# Tuning a minibinder against a bacterial biotin carrier

The target is the biotin carrier (gamma) subunit of glutaconyl-CoA decarboxylase: MKKFNITVNGNQYEVEVEEIKDSATSISKPQAQVSSAAIQPKATVAPKAEVKKPVVTSGAGSVKAPMPGTINDIKVSEGQTVKAGEVLVILEAMKMENEIMSPIDGVVKQIAVTKGAPVSSGDVLVVVQ

The starting design is a 91-residue minibinder: GKINVKVQYYEDDEEITVTMTNPKYYKDGDDKYMSFSYYDYDGNLKLKLNFEILKDDGKGKIELRLLLIMHWYKGEQRFYRVKNKIIIADQ

Computed backbone of the complex, before any changes:
């Protein structure tokens, strides 16, 4: 359980929160598609080291709705380069706008939703790779 | 009325304090809401608090209920639902 201390105009409040997790209890991770064996000695690597940093999380490019709602806006286009933390879509949930952000740097490969579309928790919104 | 929201929380055992003063207001029929957002130096959204406005007399007396906190840290965006029923009131 996580707590936040919030002060509003000088009055303090301790707020108890619960993280909203998509289904929370399912862990389904195909280990088998990790290729690789980046078996390189970690010697001092000079200018020839254009190392593609391995992405350790398999299947990580799908950005999913954390909660049910409606797509109010799409801030990116297919083919657009984005950074981790960049806003991809605006999800209206619980009557307010919620920014949904990219977990990784990459290129938008697919936008799976349209403005105005309803979504459920776990629906894929954007694929970034 | 000016509303100043200060949030204190921990990231990797470091205490972080964030102060926000510029809410964005939303309306859905008779229901009213406001959010406060904090952006880092590069302009990236780091923290957002979503409130329901329960009472607002237009003269500085306001009652709020915090509904949702969004936090971004180290590549993870997390959303938190508020569990304890707190009514935040400006005197």
């Amino acid at each position: 359980m996580k707590k936040f201390n919030i002060t509003v105009n000088g009055n303090q409040y301790e707020v108890e929160v619960e993280e909203i997790k998509d289904s929370a209890t399912s862990i389904s991770k195909p280990q088998a598609q990790v290729s690789s064996a980046a078996i390189q000695p970690k010697a001092t690597v000079a200018p020839k080291a254009e190392v593609k940093k391995p992405v350790v999380t398999s299947g990580a490019g799908s950005v999913k709705a954390p909660m049910p709602g409606t797509i109010n806006d799409i801030k990116v286009s297919e083919g657009q380069t984005v950074k981790a933390g960049e806003v991809l879509v605006i999800l209206e949930a619980m009557k307010m706008e919620n920014e949904i952000m990219s977990p990784i740097d990459g290129v938008v490969k697919q936008i799976a939703v349209t403005k105005g579309a309803p979504v459920s928790s776990g629906d894929v919104l954007v694929v970034v790779q | 009325g000016k509303i100043n929201v200060k949030v204190q929380y921990y990231e990797d055992d470091e205490e972080i304090t964030v102060t926000m003063t510029n809410p964005k207001y939303y309306k859905d029929g008779d229901d009213k809401y406001m959010s406060f957002s904090y952006y880092d130096y590069d302009g990236n959204l780091k923290l957002k608090l979503n409130f329901e406005i329960l009472k607002d007399d237009g003269k500085g007396k306001i009652e709020l209920r915090l509904l949702l906190i969004m936090h971004w840290y180290k590549g993870e965006q997390r959303f938190y639902r508020v569990k304890n029923k707190i009514i935040i009131a400006d005197q």

The binder pairs backbones with the target's N-terminal strands, covers target F4, I6 and V15, and reaches a second patch around target M67 and M94 to M101. All structures and outcomes here are computed, and none is measured.

Each step mutates the template, the best design so far, which stays unchanged unless mutations are carried forward.

## 1. Y26N/D90N

Binder Y26 packs on target M96 and E97, and binder D90 hydrogen-bonds to target N9. What do two asparagines do?

Result: Predicted affinity is about the same. N26 makes no steady contact, and N90 touches N9 without the hydrogen bond, so the lost contacts appear dispensable here.

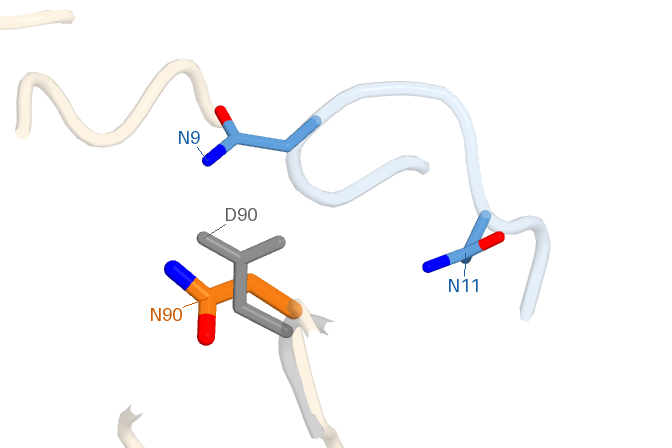
D90N near target N9 and N11, with the old side chain gray, the new one orange and target residues blue. The close-ups each come from a single predicted structure, whose polar contacts are dashed; the text follows the consensus of the predictions, so the two can differ.

## 2. K2E/L68F

Binder K2 bonds to target N9 through its backbone, while binder L68 packs on target M67 and M94. How do a charge reversal and a ring fare?

Result: Predicted affinity decreases. E2 keeps the backbone bond, while F68 leaves M67 for target M94, M96 and N98. The ring may crowd this patch, though neither mutation is tested alone.

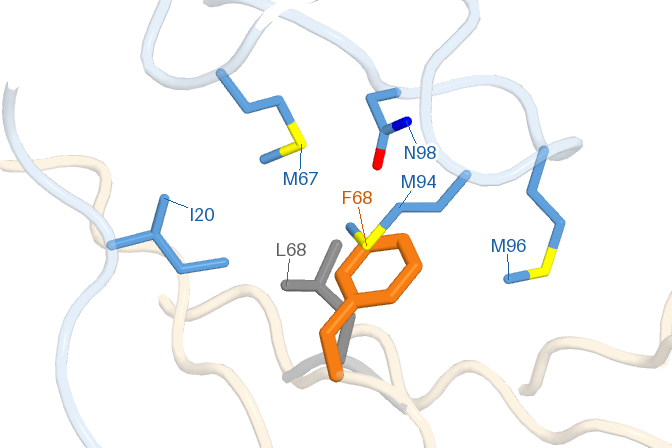
L68F among target M67, M94, M96 and N98.

## 3. R78E

Binder R78 forms a salt bridge with target E19. What follows from reversing its charge?

Result: The modelled interaction holds steady, although E78 puts like charges together. This pairing probably contributes little.

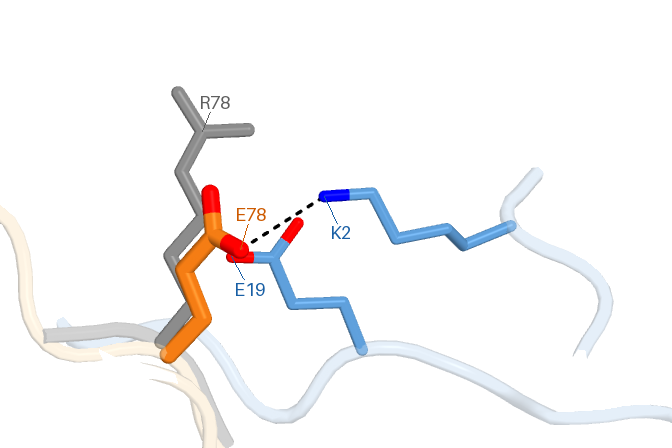
R78E with target K2 and E19.

## 4. N44L/F79W

Binder N44 has no steady contact, and binder F79 packs on target I20, P66, M67 and I100. What does more hydrophobic bulk do?

Result: Predicted affinity increases, and both mutations are carried forward. L44 packs on target G85, while W79 keeps the old contacts and adds target N98 and E99. Extra buried surface at either position could explain the gain.

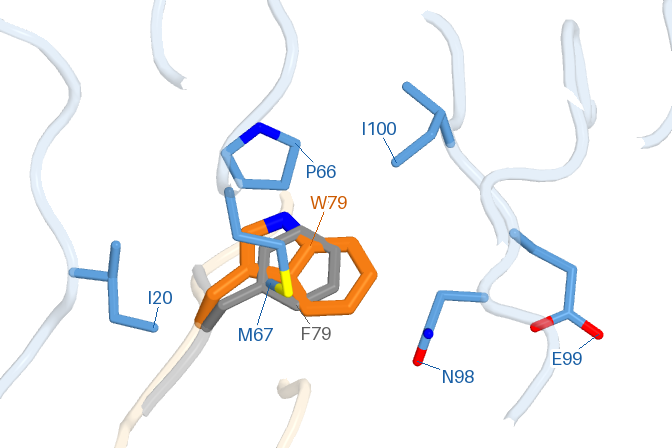
F79W among target I20, P66, M67, N98, E99 and I100.

## 5. Q77Y

Binder Q77 packs on target M101 and hydrogen-bonds to the backbone of target E99 and M101. How does tyrosine compare?

Result: Predicted affinity is far lower. Y77 still packs on M101 but loses both hydrogen bonds, suggesting that the glutamine amide anchors this strand.

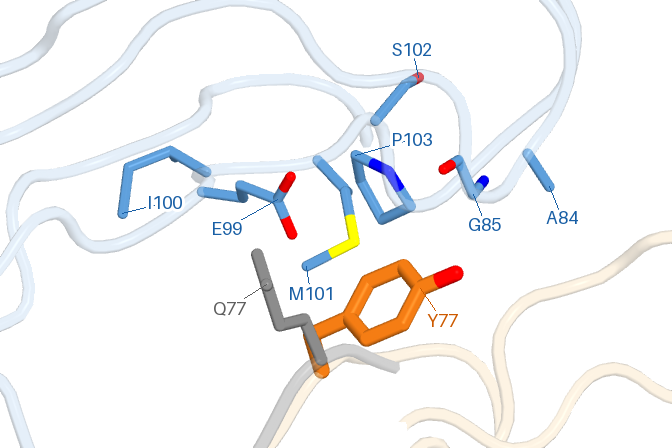
Q77Y near target E99, I100 and M101.

## 6. Y9P/R81L

Binder Y9 packs on target F4. Binder R81 packs on target I20 and pairs backbones with target E18. What do proline and leucine change?

Result: Predicted affinity barely moves. Both new residues keep these contacts, which apparently do not require the original side chains.

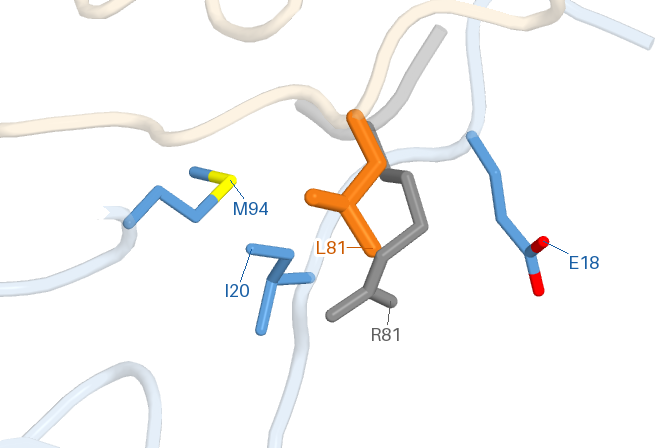
R81L near target E18, I20 and M94.

## 7. G43K/R81L

Binder G43 sits in a loop with no steady contact, and binder R81 lies against target I20. How does this pair fare?

Result: The variant is a poorer predicted binder. L81 adds target M94 and K43 makes no steady contact, but binder L44 and L45 lose their packing. Replacing the flexible glycine may reshape their loop.

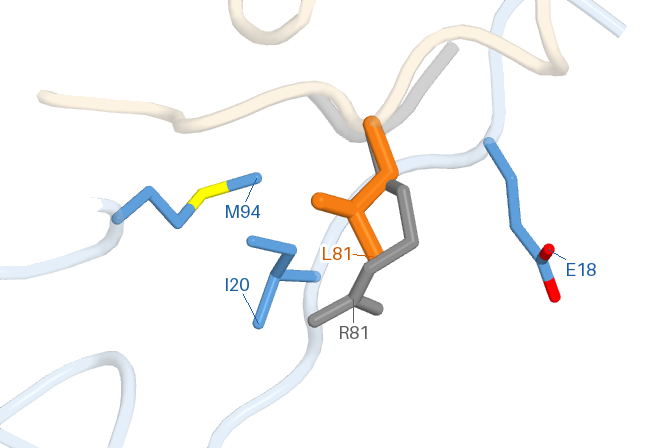
R81L beside target E18, I20 and M94.

## 8. F51Y/I86F

Binder F51 grazes target M96, and binder I86 packs on target Y13. What happens with a larger side chain at each?

Result: Predicted affinity is essentially unchanged. Y51 hydrogen-bonds to Y13 while F86 has no steady contact, so a gain and a loss may cancel.

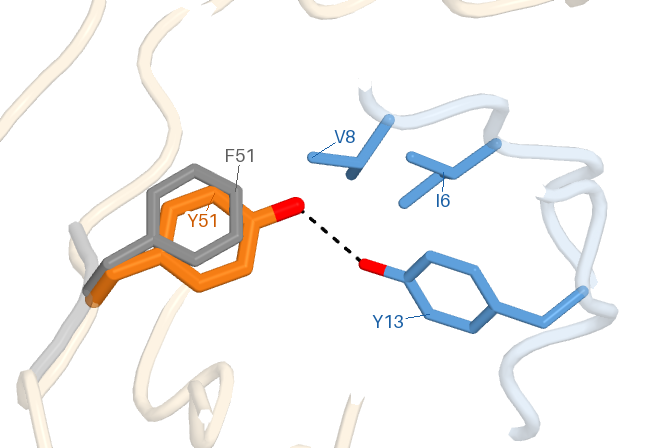
F51Y near target I6, V8 and Y13.

## 9. Y26R/R81K

Binder Y26 rests on target M96 and E97, and binder R81 on target I20. How do arginine and lysine serve here?

Result: The modelled interaction gets weaker. R26 only brushes its partners, while K81 keeps its contacts and adds packing on target E18. Since step 1 tolerates losing the Y26 ring, that loss alone is an unlikely explanation.

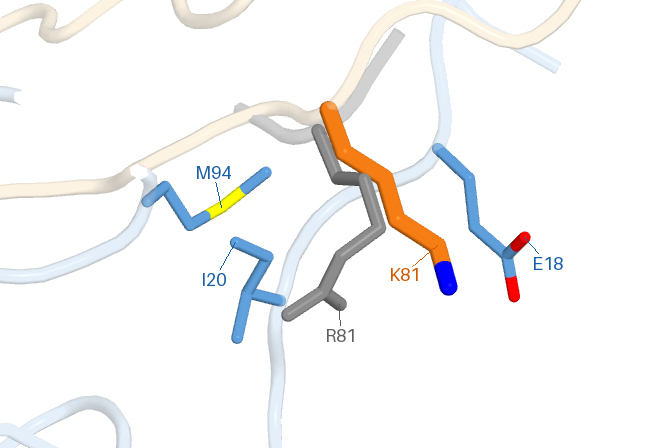
R81K near target E18, I20 and M94.

## 10. D42N/R81L

Binder D42 has no steady contact, while binder R81 touches target E18 and I20. What comes of removing both charges?

Result: Predicted affinity is higher, and both mutations are carried forward. N42 stays off the target, L81 keeps the old contacts, and the binder's C-terminal contacts rearrange around target N9, N11 and Y13. Given its mixed showing, R81L cannot take the credit alone, and the cause is unclear.

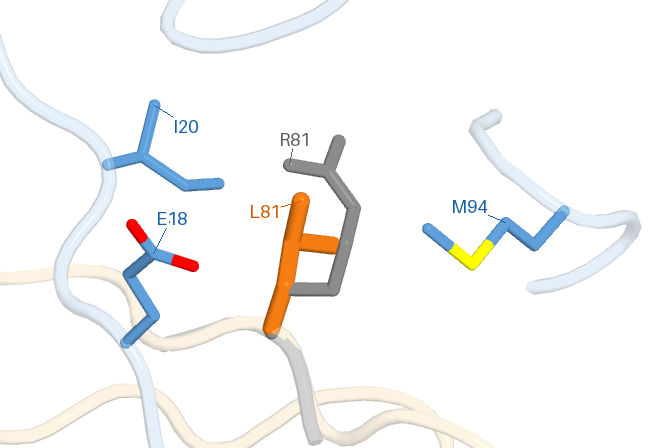
R81L with target E18, I20 and M94.

## 11. Y9P/G43K

Binder Y9 packs on target F4, and binder G43 lacks a steady partner. What do proline and lysine do together?

Result: Predicted affinity decreases sharply. P9 still touches F4 and K43 makes no steady contact, but binder K2 and N4 lose their bonds to target N9. Both variants carrying G43K fare worse, which casts suspicion on it, though proline may also strain the strand.

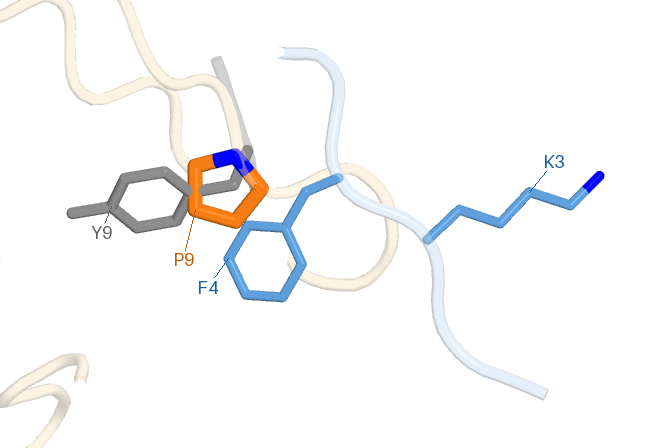
Y9P near target K3 and F4.

## 12. F51H

Binder F51 makes only glancing contact with target M96. What does histidine do in its place?

Result: The mutation is computed to be highly unfavorable, and no reliable pose emerges. With tyrosine tolerated in step 8, the position may need a larger, more hydrophobic ring, perhaps to support the binder's fold.

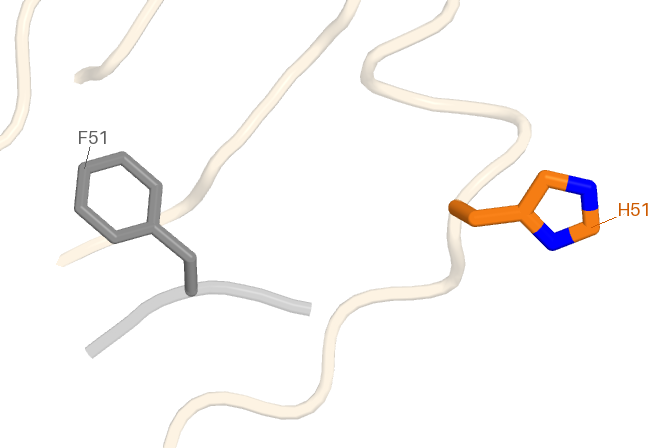
F51H laid onto the earlier design's pose, with no target residue close enough to draw.

## 13. D31E

Binder D31 has no steady target contact. Does a longer acid matter?

Result: Predicted affinity stays level. E31 also remains off the target, probably leaving its extra length inconsequential.

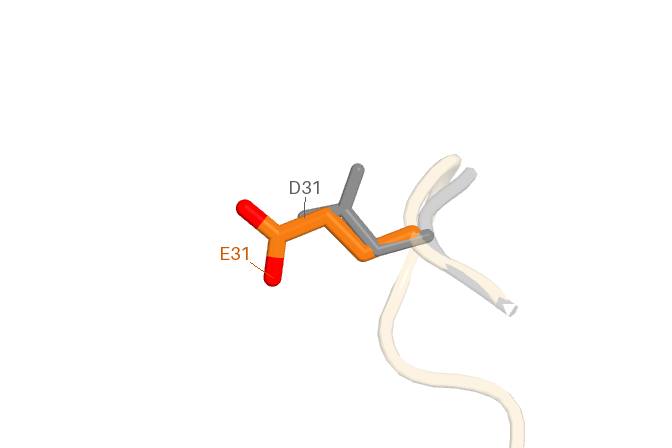
D31E, with no target residue close enough to draw.

## 14. I69Y/Q77Y

Binder I69 packs on target F4, and binder Q77 bonds to the backbone of target E99 and M101. How do two tyrosines fare?

Result: The modelled interaction gets much weaker. Y69 retains F4, and Y77 packs on target M101 and P103 without the hydrogen bonds. As step 5 suggests, Q77Y could account for this by itself.

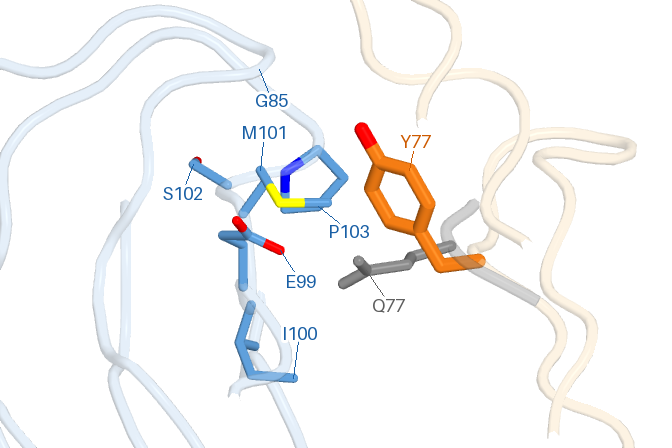
Q77Y near target E99, M101 and P103.

## 15. L64D

Binder L64, on a strand, lightly touches target V8. What does an acid do here?

Result: Predicted affinity is far lower, and the complex cannot be placed with confidence. The leucine may support the binder's hydrophobic packing, where a charge would be costly.

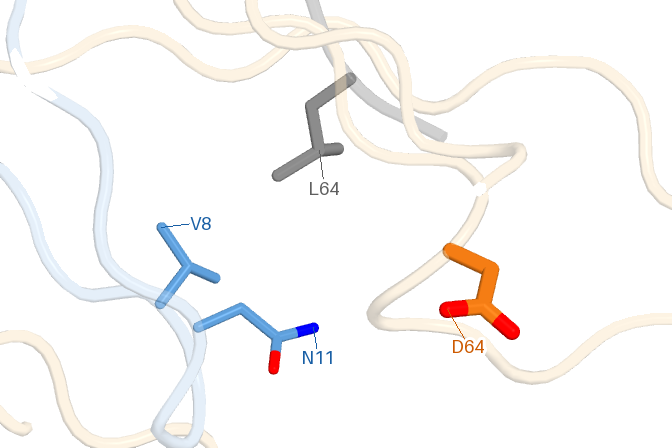
L64D laid onto the earlier design's pose, near target V8 and N11.

## 16. I3S/L64D

Binder I3 grazes target V8 and N9, and binder L64 grazes V8. What if both turn polar?

Result: This is a much poorer predicted binder. Neither new residue makes steady contact. L64D is probably enough to explain the drop, leaving the effect of I3S unknown.

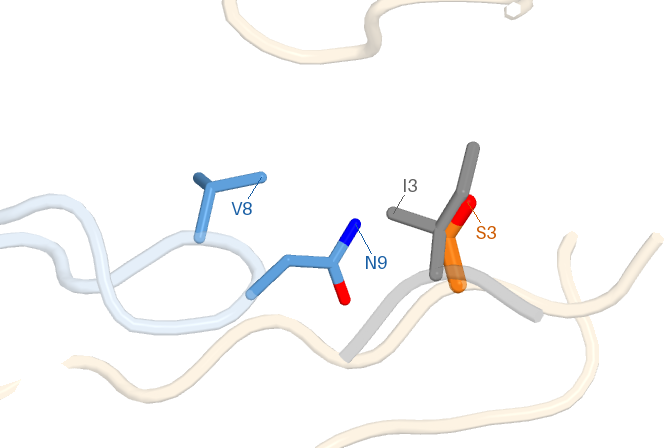
I3S near target V8 and N9.

## 17. H71D

Binder H71 just reaches target K2. How does aspartate compare?

Result: Predicted affinity increases, and the mutation is carried forward. D71 forms a salt bridge with target K2, as does binder E11. This charge pairing likely outweighs the loss of binder L81's backbone bond to target E18.

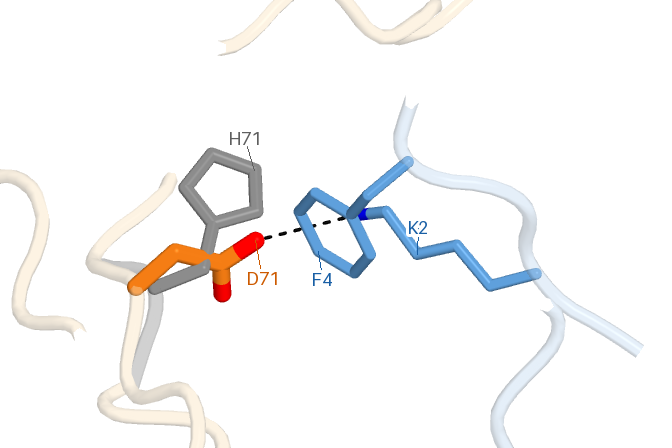
H71D near target K2 and F4.

## The final design

The best design combines D42N, N44L, H71D, F79W and R81L: GKINVKVQYYEDDEEITVTMTNPKYYKDGDDKYMSFSYYDYNGLLKLKLNFEILKDDGKGKIELRLLLIMDWYKGEQRWYLVKNKIIIADQ

Its predicted affinity is far higher than the starting design's, and its interface is modelled with confidence.

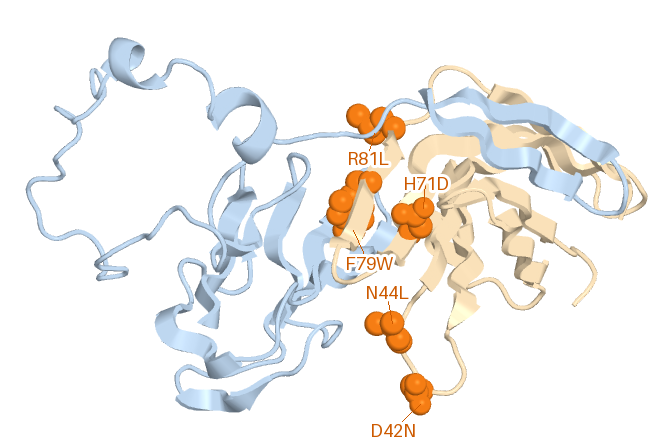
The final complex, with the target pale blue, the binder pale orange and side chains that differ from the start as orange spheres.

## What this target wants

The predictions favor backbone pairing along target N5 to N9 and at target I20, with hydrophobic cover over target F4, I6 and V15. The clearest side-chain preferences are glutamine at binder 77, bonding to the backbone of target E99 and M101, and an acid at binder 71, facing target K2. Tryptophan at binder 79, against target I20, P66, M67 and I100, is favored together with leucine at binder 44, against target G85. Asparagine at binder 42 and leucine at 81 are likewise favored as a pair.

The predictions argue against tyrosine at binder 77, aspartate at 64, histidine at 51 and, less certainly, lysine at 43. Positions 51 and 64 appear to need bulky, largely nonpolar side chains despite their slight contact with the target, whereas reversing the charge at 78 makes little computed difference.